Biochemist: A phenylalanine on a loop stands out among the leucines, valines and lysines of this site. The target is 2-amino-5-formylamino-6-ribosylaminopyrimidin-4(3H)-one 5'-monophosphate deformylase from Candidatus Hadarchaeia, or possibly one domain of it.

Its sequence is: MRSRRPESWGSAEARVGVLALGSHEERHGAALPPDTDAKLGAHVALEAAKRSGAKFLGVLFTSHELPLIDTGRHHPLRRVLGELSRRLREAREVLGIEAAVLVNAHGGNKPLRDHLPALERRLGMRLAFTTELVELEGPHAGTGEVSAAAAAGFADLSRLREHADPERHPEVGFVGLGEARRRYPWAERHAREVLEKGVRADLRLGREMLERAVEAAVEEVRRLASELGAR

The starting design, an 81-residue minibinder, is: MKYREFTKEDLKDLAEIIKEAKKSNGISSGSFTFEEIFEIAEKFAKKRGLDLIDLALIMMDIVLVLKKLEKEDPDFINKLN

In silico complex, binder last:
Amino acid sequence: MRSRRPESWGSAEARVGVLALGSHEERHGAALPPDTDAKLGAHVALEAAKRSGAKFLGVLFTSHELPLIDTGRHHPLRRVLGELSRRLREAREVLGIEAAVLVNAHGGNKPLRDHLPALERRLGMRLAFTTELVELEGPHAGTGEVSAAAAAGFADLSRLREHADPERHPEVGFVGLGEARRRYPWAERHAREVLEKGVRADLRLGREMLERAVEAAVEEVRRLASELGAR
Amino acid sequence: MKYREFTKEDLKDLAEIIKEAKKSNGISSGSFTFEEIFEIAEKFAKKRGLDLIDLALIMMDIVLVLKKLEKEDPDFINKLN
């Protein structure tokens, strides 16, 4: 390992970017805005950048979704990959980043993970993908997302009573999305959970979810920075 | 929802924030550092009543606008008076 000068010691983290991935045109019931995923992802990515010394890169709004999950406007995976590639190239050229952590807040973006090795080769960048927030949240626009959004300060809890009404908000828990429930066993399980337990706001849960997601992103920043420092 | 479009008024406000930041920090010339760009973006967001989550949604667009303005006119900060 080459020796590094003291004044450049912390520069490895500053060469890592943190980019949030999330949708912004996706229905989320009455208590949550259509850009809930973008807002949650941005919250996590910004805090992770602040804690680690990485550069916050903003949000990629363009998002993908699995067939039959009709919650809003989504795009083909190729479009999302193209936009992601463009954003990362611009960040490399403008900010000098050499690696990036992708903080994904949107479940429909999970297939991007399979395409990251090819994107790494095309960009000449190391990429990490964390979807911890999605892993913790449970049903769409359910208790997890309402709780996290409340902890982040953007949920409208005055509308919580009407939030899970399946006639008005079929997207909550996918309760009113019959084709998605038939197609995806996990979507059926989420719908049953919302029907059985409803949707609540729990600030302690929300804070814990956000903290765990931030910690996961910081861990990825530190791993990538270690790789850059070992060069 | 589309990325925020910057109006002429937005660019004027950004220019004034840049000018004040340069006077306070004594920045003589050259490229903006990331820290300077982030500070400018925070001040812009505060001026428009945007919270930090809203700032995060537009941050990269602000960075690109600032770098374009700097590249096309290296002295643009000095011309903001």

Structural biologist: However plausible they sound, these structures and binding effects are all computed, not measured.

Biochemist: Binder Leu52, in helix 3, only grazes target Leu46 and Lys50. Where does Leu52→Gly belong: stronger binder, weaker binder or no change?

Structural biologist: Weaker, by prediction. The mutant can't be placed reliably, so contacts offer no explanation. Glycine may loosen the helix.

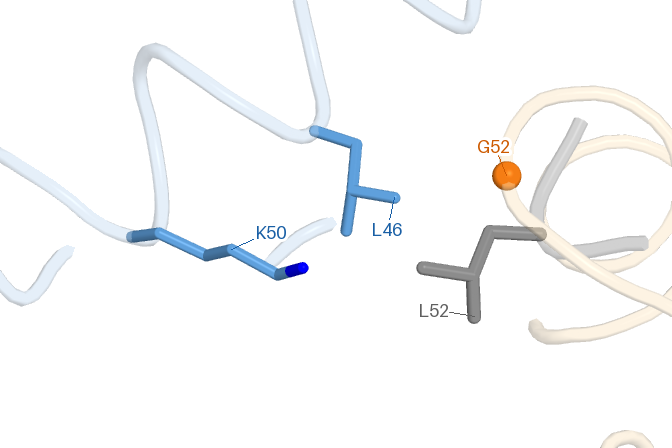
Leu52→Gly beside target Leu46 and Lys50, with the old side chain gray, the new residue orange and target residues blue. Only one of the repeated predictions is pictured each time, with dashes for its possible hydrogen bonds; the text follows the consensus of the predictions, so the two can differ.

Biochemist: On the same helix, binder Leu57 rests against target Ala38, Val59 and Phe61. Would Leu57→Glu bind better or worse than the running best, still the starting design?

Structural biologist: It is predicted to bind worse, with no dependable arrangement on the target. A charge probably fits that nonpolar patch poorly.

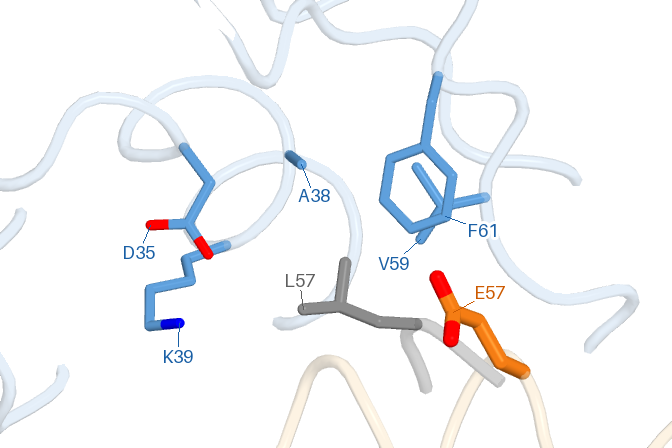
Leu57→Glu with target Asp35, Ala38, Lys39, Val59 and Phe61.

Biochemist: Any binding benefit from Leu57→Asp, a shorter acid at the same patch?

Structural biologist: None; it's a predicted liability. Its placement is also uncertain, but taking water away from a carboxylate is a likely cost.

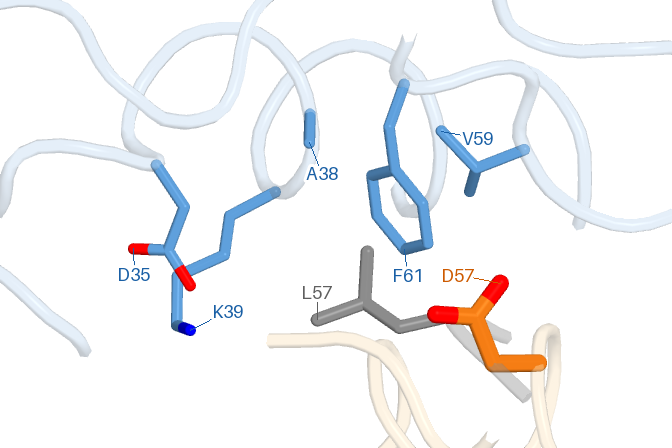
Leu57→Asp laid onto the earlier design's pose, near target Ala38, Val59 and Phe61.

Biochemist: Leu57→Val keeps that position nonpolar. Stronger, weaker or unchanged?

Structural biologist: Essentially unchanged in the model, so leucine stays. Valine reaches only target Phe61, suggesting that nonpolar character matters more here than full reach.

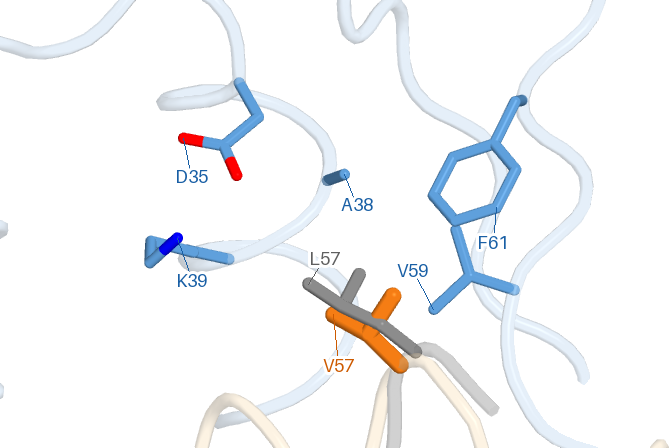
Leu57→Val with target Ala38, Val59 and Phe61.

Biochemist: Binder Met59, also in helix 3, leans on target Phe56, that loop phenylalanine. Does Met59→Lys do better or worse?

Structural biologist: Computed binding is worse. No trustworthy pose emerges, though I suspect a charged tip is a poor substitute for methionine beside the ring.

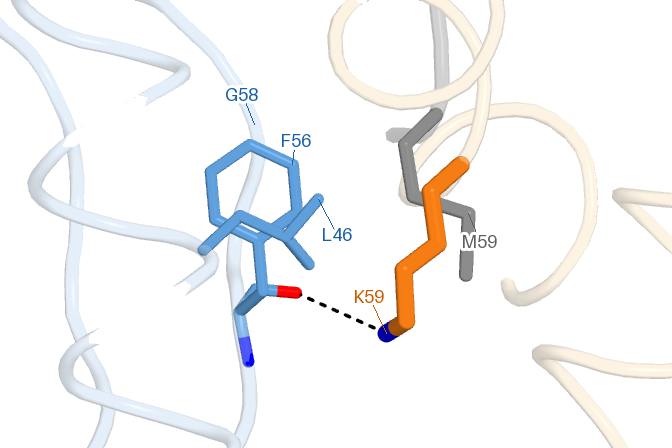
Met59→Lys with target Leu46, Phe56 and Gly58.

Biochemist: Is anything gained from Met59→Phe, facing the same ring?

Structural biologist: Yes, a large predicted benefit, and this mutant becomes the running best. The partner is still target Phe56, while binder Leu57 trades target Val59 for Lys39. A rigid aromatic ring plausibly fits more snugly than flexible methionine.

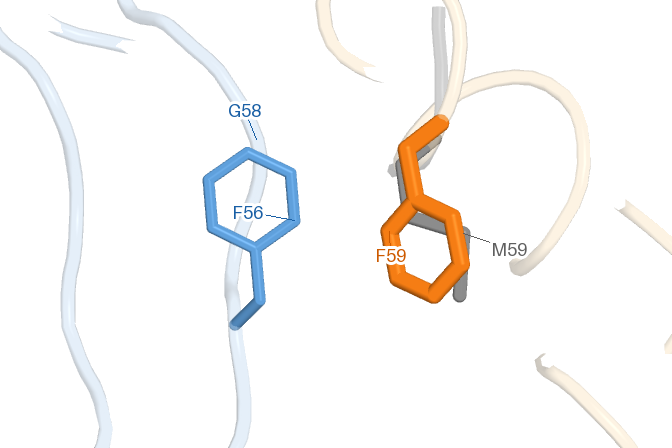
Met59→Phe with target Phe56 and Gly58.

Biochemist: In that design, Ile53 of binder helix 3 touches target Lys39, Ala152 and Phe154. How would you classify Ile53→Val: stronger, weaker or no change?

Structural biologist: Far weaker, as modelled. Valine keeps only target Lys39. Isoleucine's extra carbon seems necessary to reach the other two.

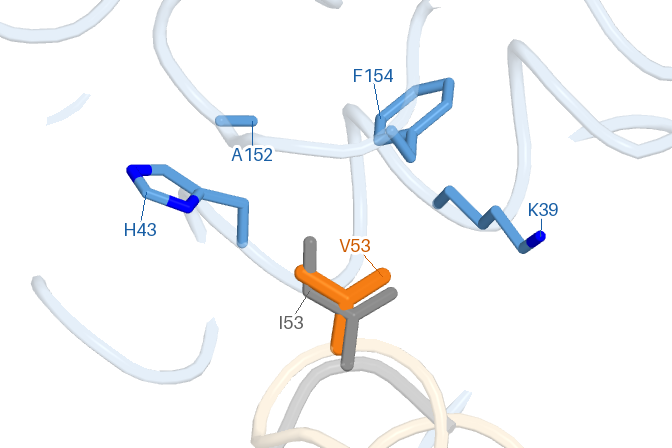
Ile53→Val with target Lys39, His43, Ala152 and Phe154.

Biochemist: Binder Leu57 now meets target Ala38, Lys39 and Phe61. On this background, would Leu57→Glu bind better or worse than the running best?

Structural biologist: Far worse, the prediction says. Glutamate retains only target Phe61, the binder shifts, and its Met60 loses target Ala91. The nearby lysine apparently can't compensate for putting a charge on a greasy surface.

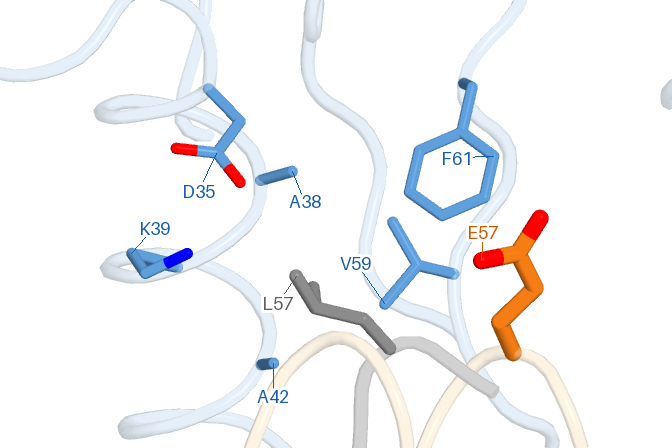
Leu57→Glu with target Ala38, Lys39, Ala42 and Phe61.

Biochemist: Farther along helix 3, binder Val63 contacts target Leu95. Any benefit from Val63→Met?

Structural biologist: None; it's a large computed liability. Methionine touches both target Val94 and Leu95, but binder Met60 loses target Ala91 and Leu95, and binder Leu64 loses target Val94. The longer chain may crowd out its neighbors.

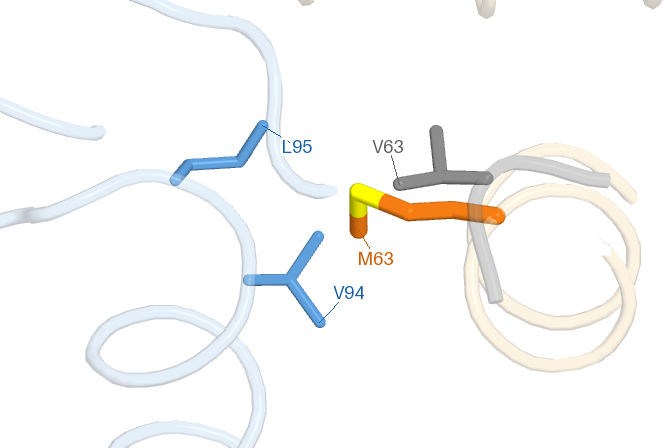
Val63→Met with target Val94 and Leu95.

Biochemist: Binder Ala56, in helix 3, sits against target Phe56. Sort Ala56→Ile for me: stronger, weaker or the same?

Structural biologist: Much weaker in the prediction. Isoleucine adds target Ala42 and Leu46, but the binder moves. Its Phe34, Leu52 and Ile53 lose target Leu95, Leu46 and Ala152, respectively. Binder Asp54 gains a salt bridge to target Lys39, yet also approaches the like-charged target Asp35. The extra bulk probably acts as a wedge.

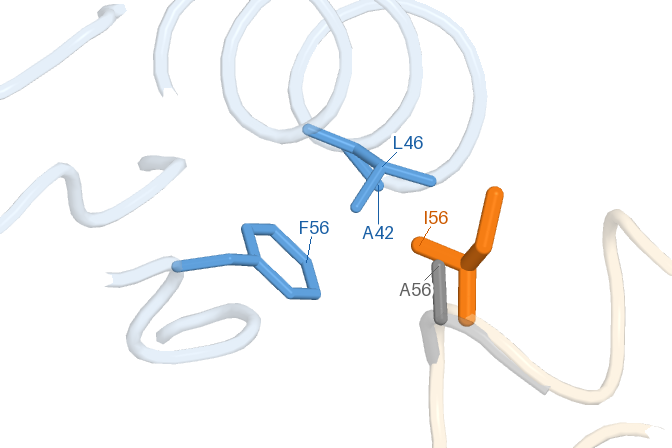
Ala56→Ile with target Ala42, Leu46 and Phe56.

Biochemist: Leu57→Arg puts a positive charge where the binder's leucine meets target Ala38, Lys39 and Phe61. Better or worse?

Structural biologist: Expected binding is far worse. Arginine holds only target Phe61, and the pose changes. Binder Phe34 gains a backbone hydrogen bond to target Glu7, and binder Ala56 reaches target Val59. However, binder Tyr3 leaves target Phe61, and binder Ile53 leaves target Ala152 and Phe154. Position 57 seems to reject either charge.

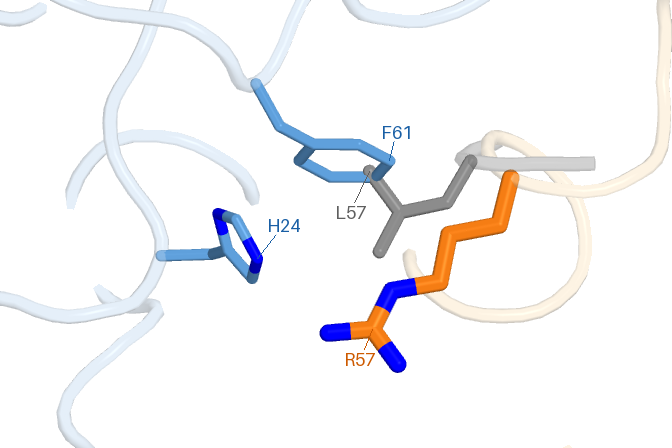
Leu57→Arg near target His24 and Phe61, with the old binder laid onto the new pose.

Biochemist: Lys2, in the binder's opening loop, has no lasting contact with the target. Does Lys2→Trp bring any benefit?

Structural biologist: No predicted benefit or harm to speak of, so lysine stays. Tryptophan lies against target Asp35, which probably offers little nonpolar surface for the ring to bury.

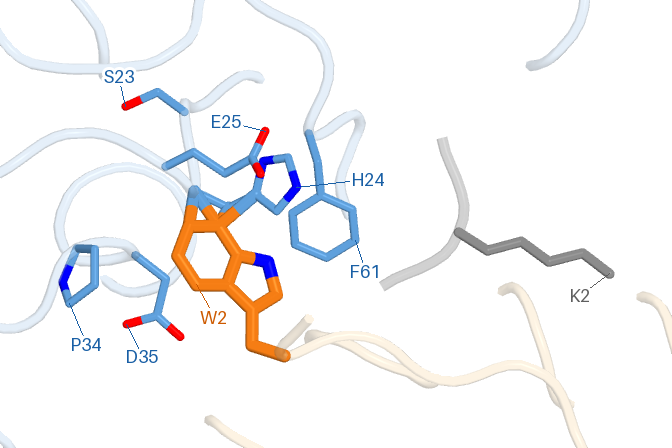
Lys2→Trp near target His24, Pro34, Asp35 and Phe61, with the old binder laid onto the new pose.

Biochemist: From helix 2, binder Phe34 nestles against target Lys55, Phe56 and Leu95. Is Phe34→Asp stronger, weaker or no different?

Structural biologist: Far weaker, by computation. Aspartate finds no stable partner, although binder Asp54 picks up a salt bridge to target Lys39. Losing the ring's broad hydrophobic contact likely outweighs that pairing.

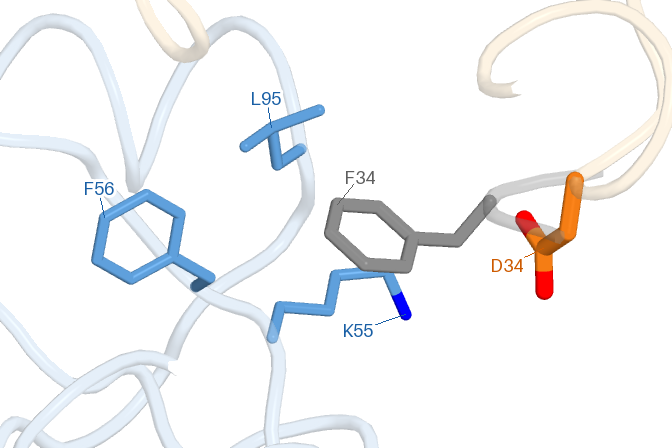
Phe34→Asp with target Lys55, Phe56 and Leu95.

Biochemist: Binder Phe59 lies against target Phe56. Would Phe59→Trp bind better or worse than the running best?

Structural biologist: Far worse in the model. Tryptophan keeps target Phe56 and adds the target's own Leu57, so the contacts don't explain the drop. Perhaps the larger ring fits awkwardly.

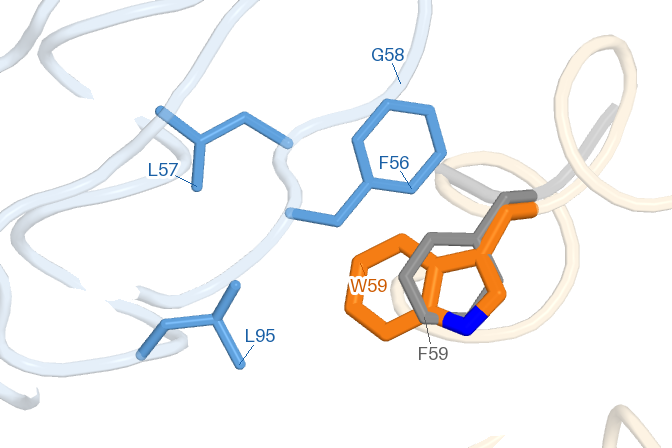
Phe59→Trp with target Phe56, Leu57, Gly58 and Leu95.

Biochemist: Binder Met60, in helix 3, spans target Leu57, Arg87, Ala91 and Leu95. Any advantage to Met60→Val?

Structural biologist: None; it's expected to weaken binding. Valine touches only target Arg87, and the binder repositions. Its Phe34, Ile53 and Val63 lose target Phe56, Phe154 and Leu95, respectively. Methionine's long, flexible chain may anchor the helix where a short, branched one can't.

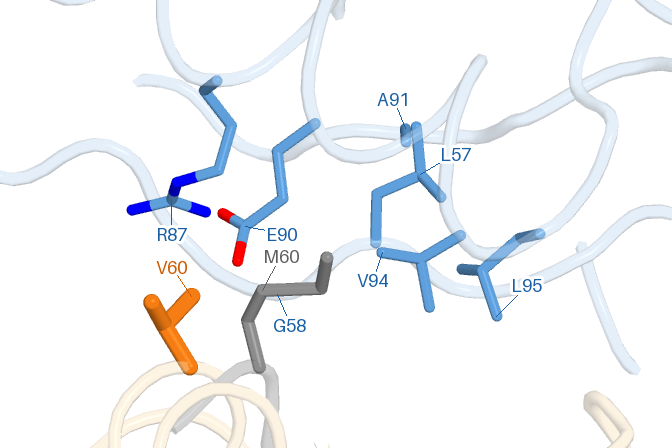
Met60→Val with target Leu57, Arg87, Ala91 and Leu95.

Biochemist: Phe59→Ile replaces the binder's ring beside target Phe56 with a branched hydrocarbon. Which bin: stronger, weaker or no change?

Structural biologist: Far weaker, according to the prediction. Isoleucine still touches target Phe56, but binder Phe34 no longer does. With methionine, lysine and tryptophan also falling short, phenylalanine's particular size and flat shape seem to matter.

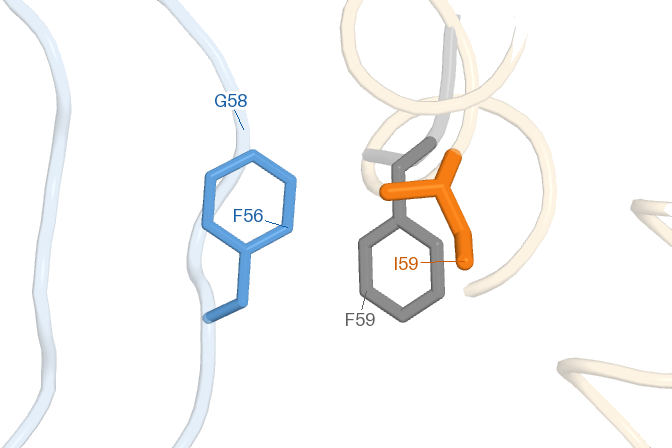
Phe59→Ile with target Phe56 and Gly58.

Biochemist: Binder Asn25, in helix 1, makes no consistent contact with the target. Is Asn25→Tyr better or worse than the running best?

Structural biologist: It is predicted to bind better, and the substitution is kept. Tyrosine settles against target Arg2. Target Arg4 also joins in, touching binder Ile27 and forming a backbone hydrogen bond with binder Ser31 and a salt bridge with binder Glu36. Aromatic rings pair well with arginine, so tyrosine may help hold the target's N-terminal tail in place.

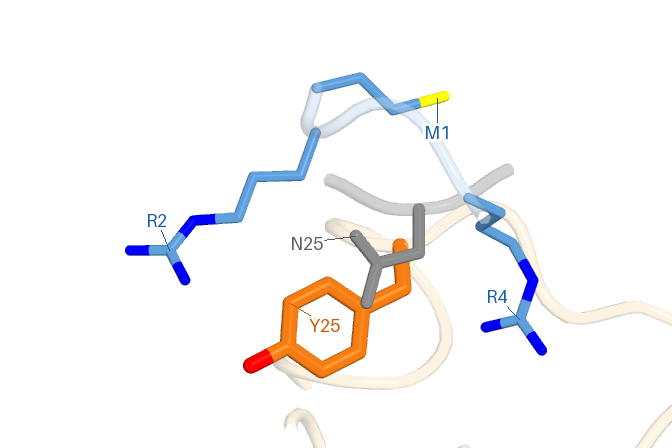
Asn25→Tyr with target Met1, Arg2 and Arg4.

Biochemist: Which design comes out best overall?

Structural biologist: The one carrying Asn25→Tyr + Met59→Phe. It is predicted to bind far better than the start, with a confidently modelled interface.

Its sequence is: MKYREFTKEDLKDLAEIIKEAKKSYGISSGSFTFEEIFEIAEKFAKKRGLDLIDLALIFMDIVLVLKKLEKEDPDFINKLN

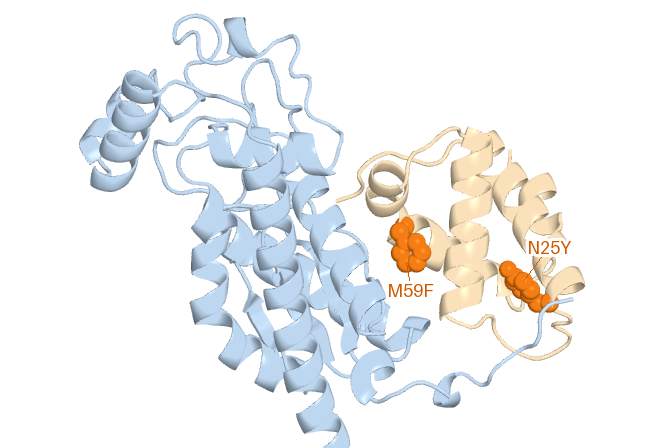
The final complex, with the target pale blue, the binder pale orange, and the side chains from Asn25→Tyr + Met59→Phe as orange spheres.

Biochemist: So what does this target want from a binder?

Structural biologist: The predictions favor a closely fitted hydrophobic face on helix 3. Around target Phe56, that means binder Phe59, a small Ala56, and Phe34 from helix 2. Along the binder helix, they favor isoleucine's reach at 53, leucine or valine at 57, a long methionine at 60 and a compact valine at 63. At the edge, they favor binder Tyr25 against the target's arginine-rich tail.

They argue against charge at binder positions 34, 57 and 59, glycine at 52, shortening 53 or 60, and extra bulk at 56 or 63. At 59, even tryptophan and isoleucine are disfavored. A side chain that touches more of the target can still lower predicted affinity, so judge each substitution by what happens to its neighbors too.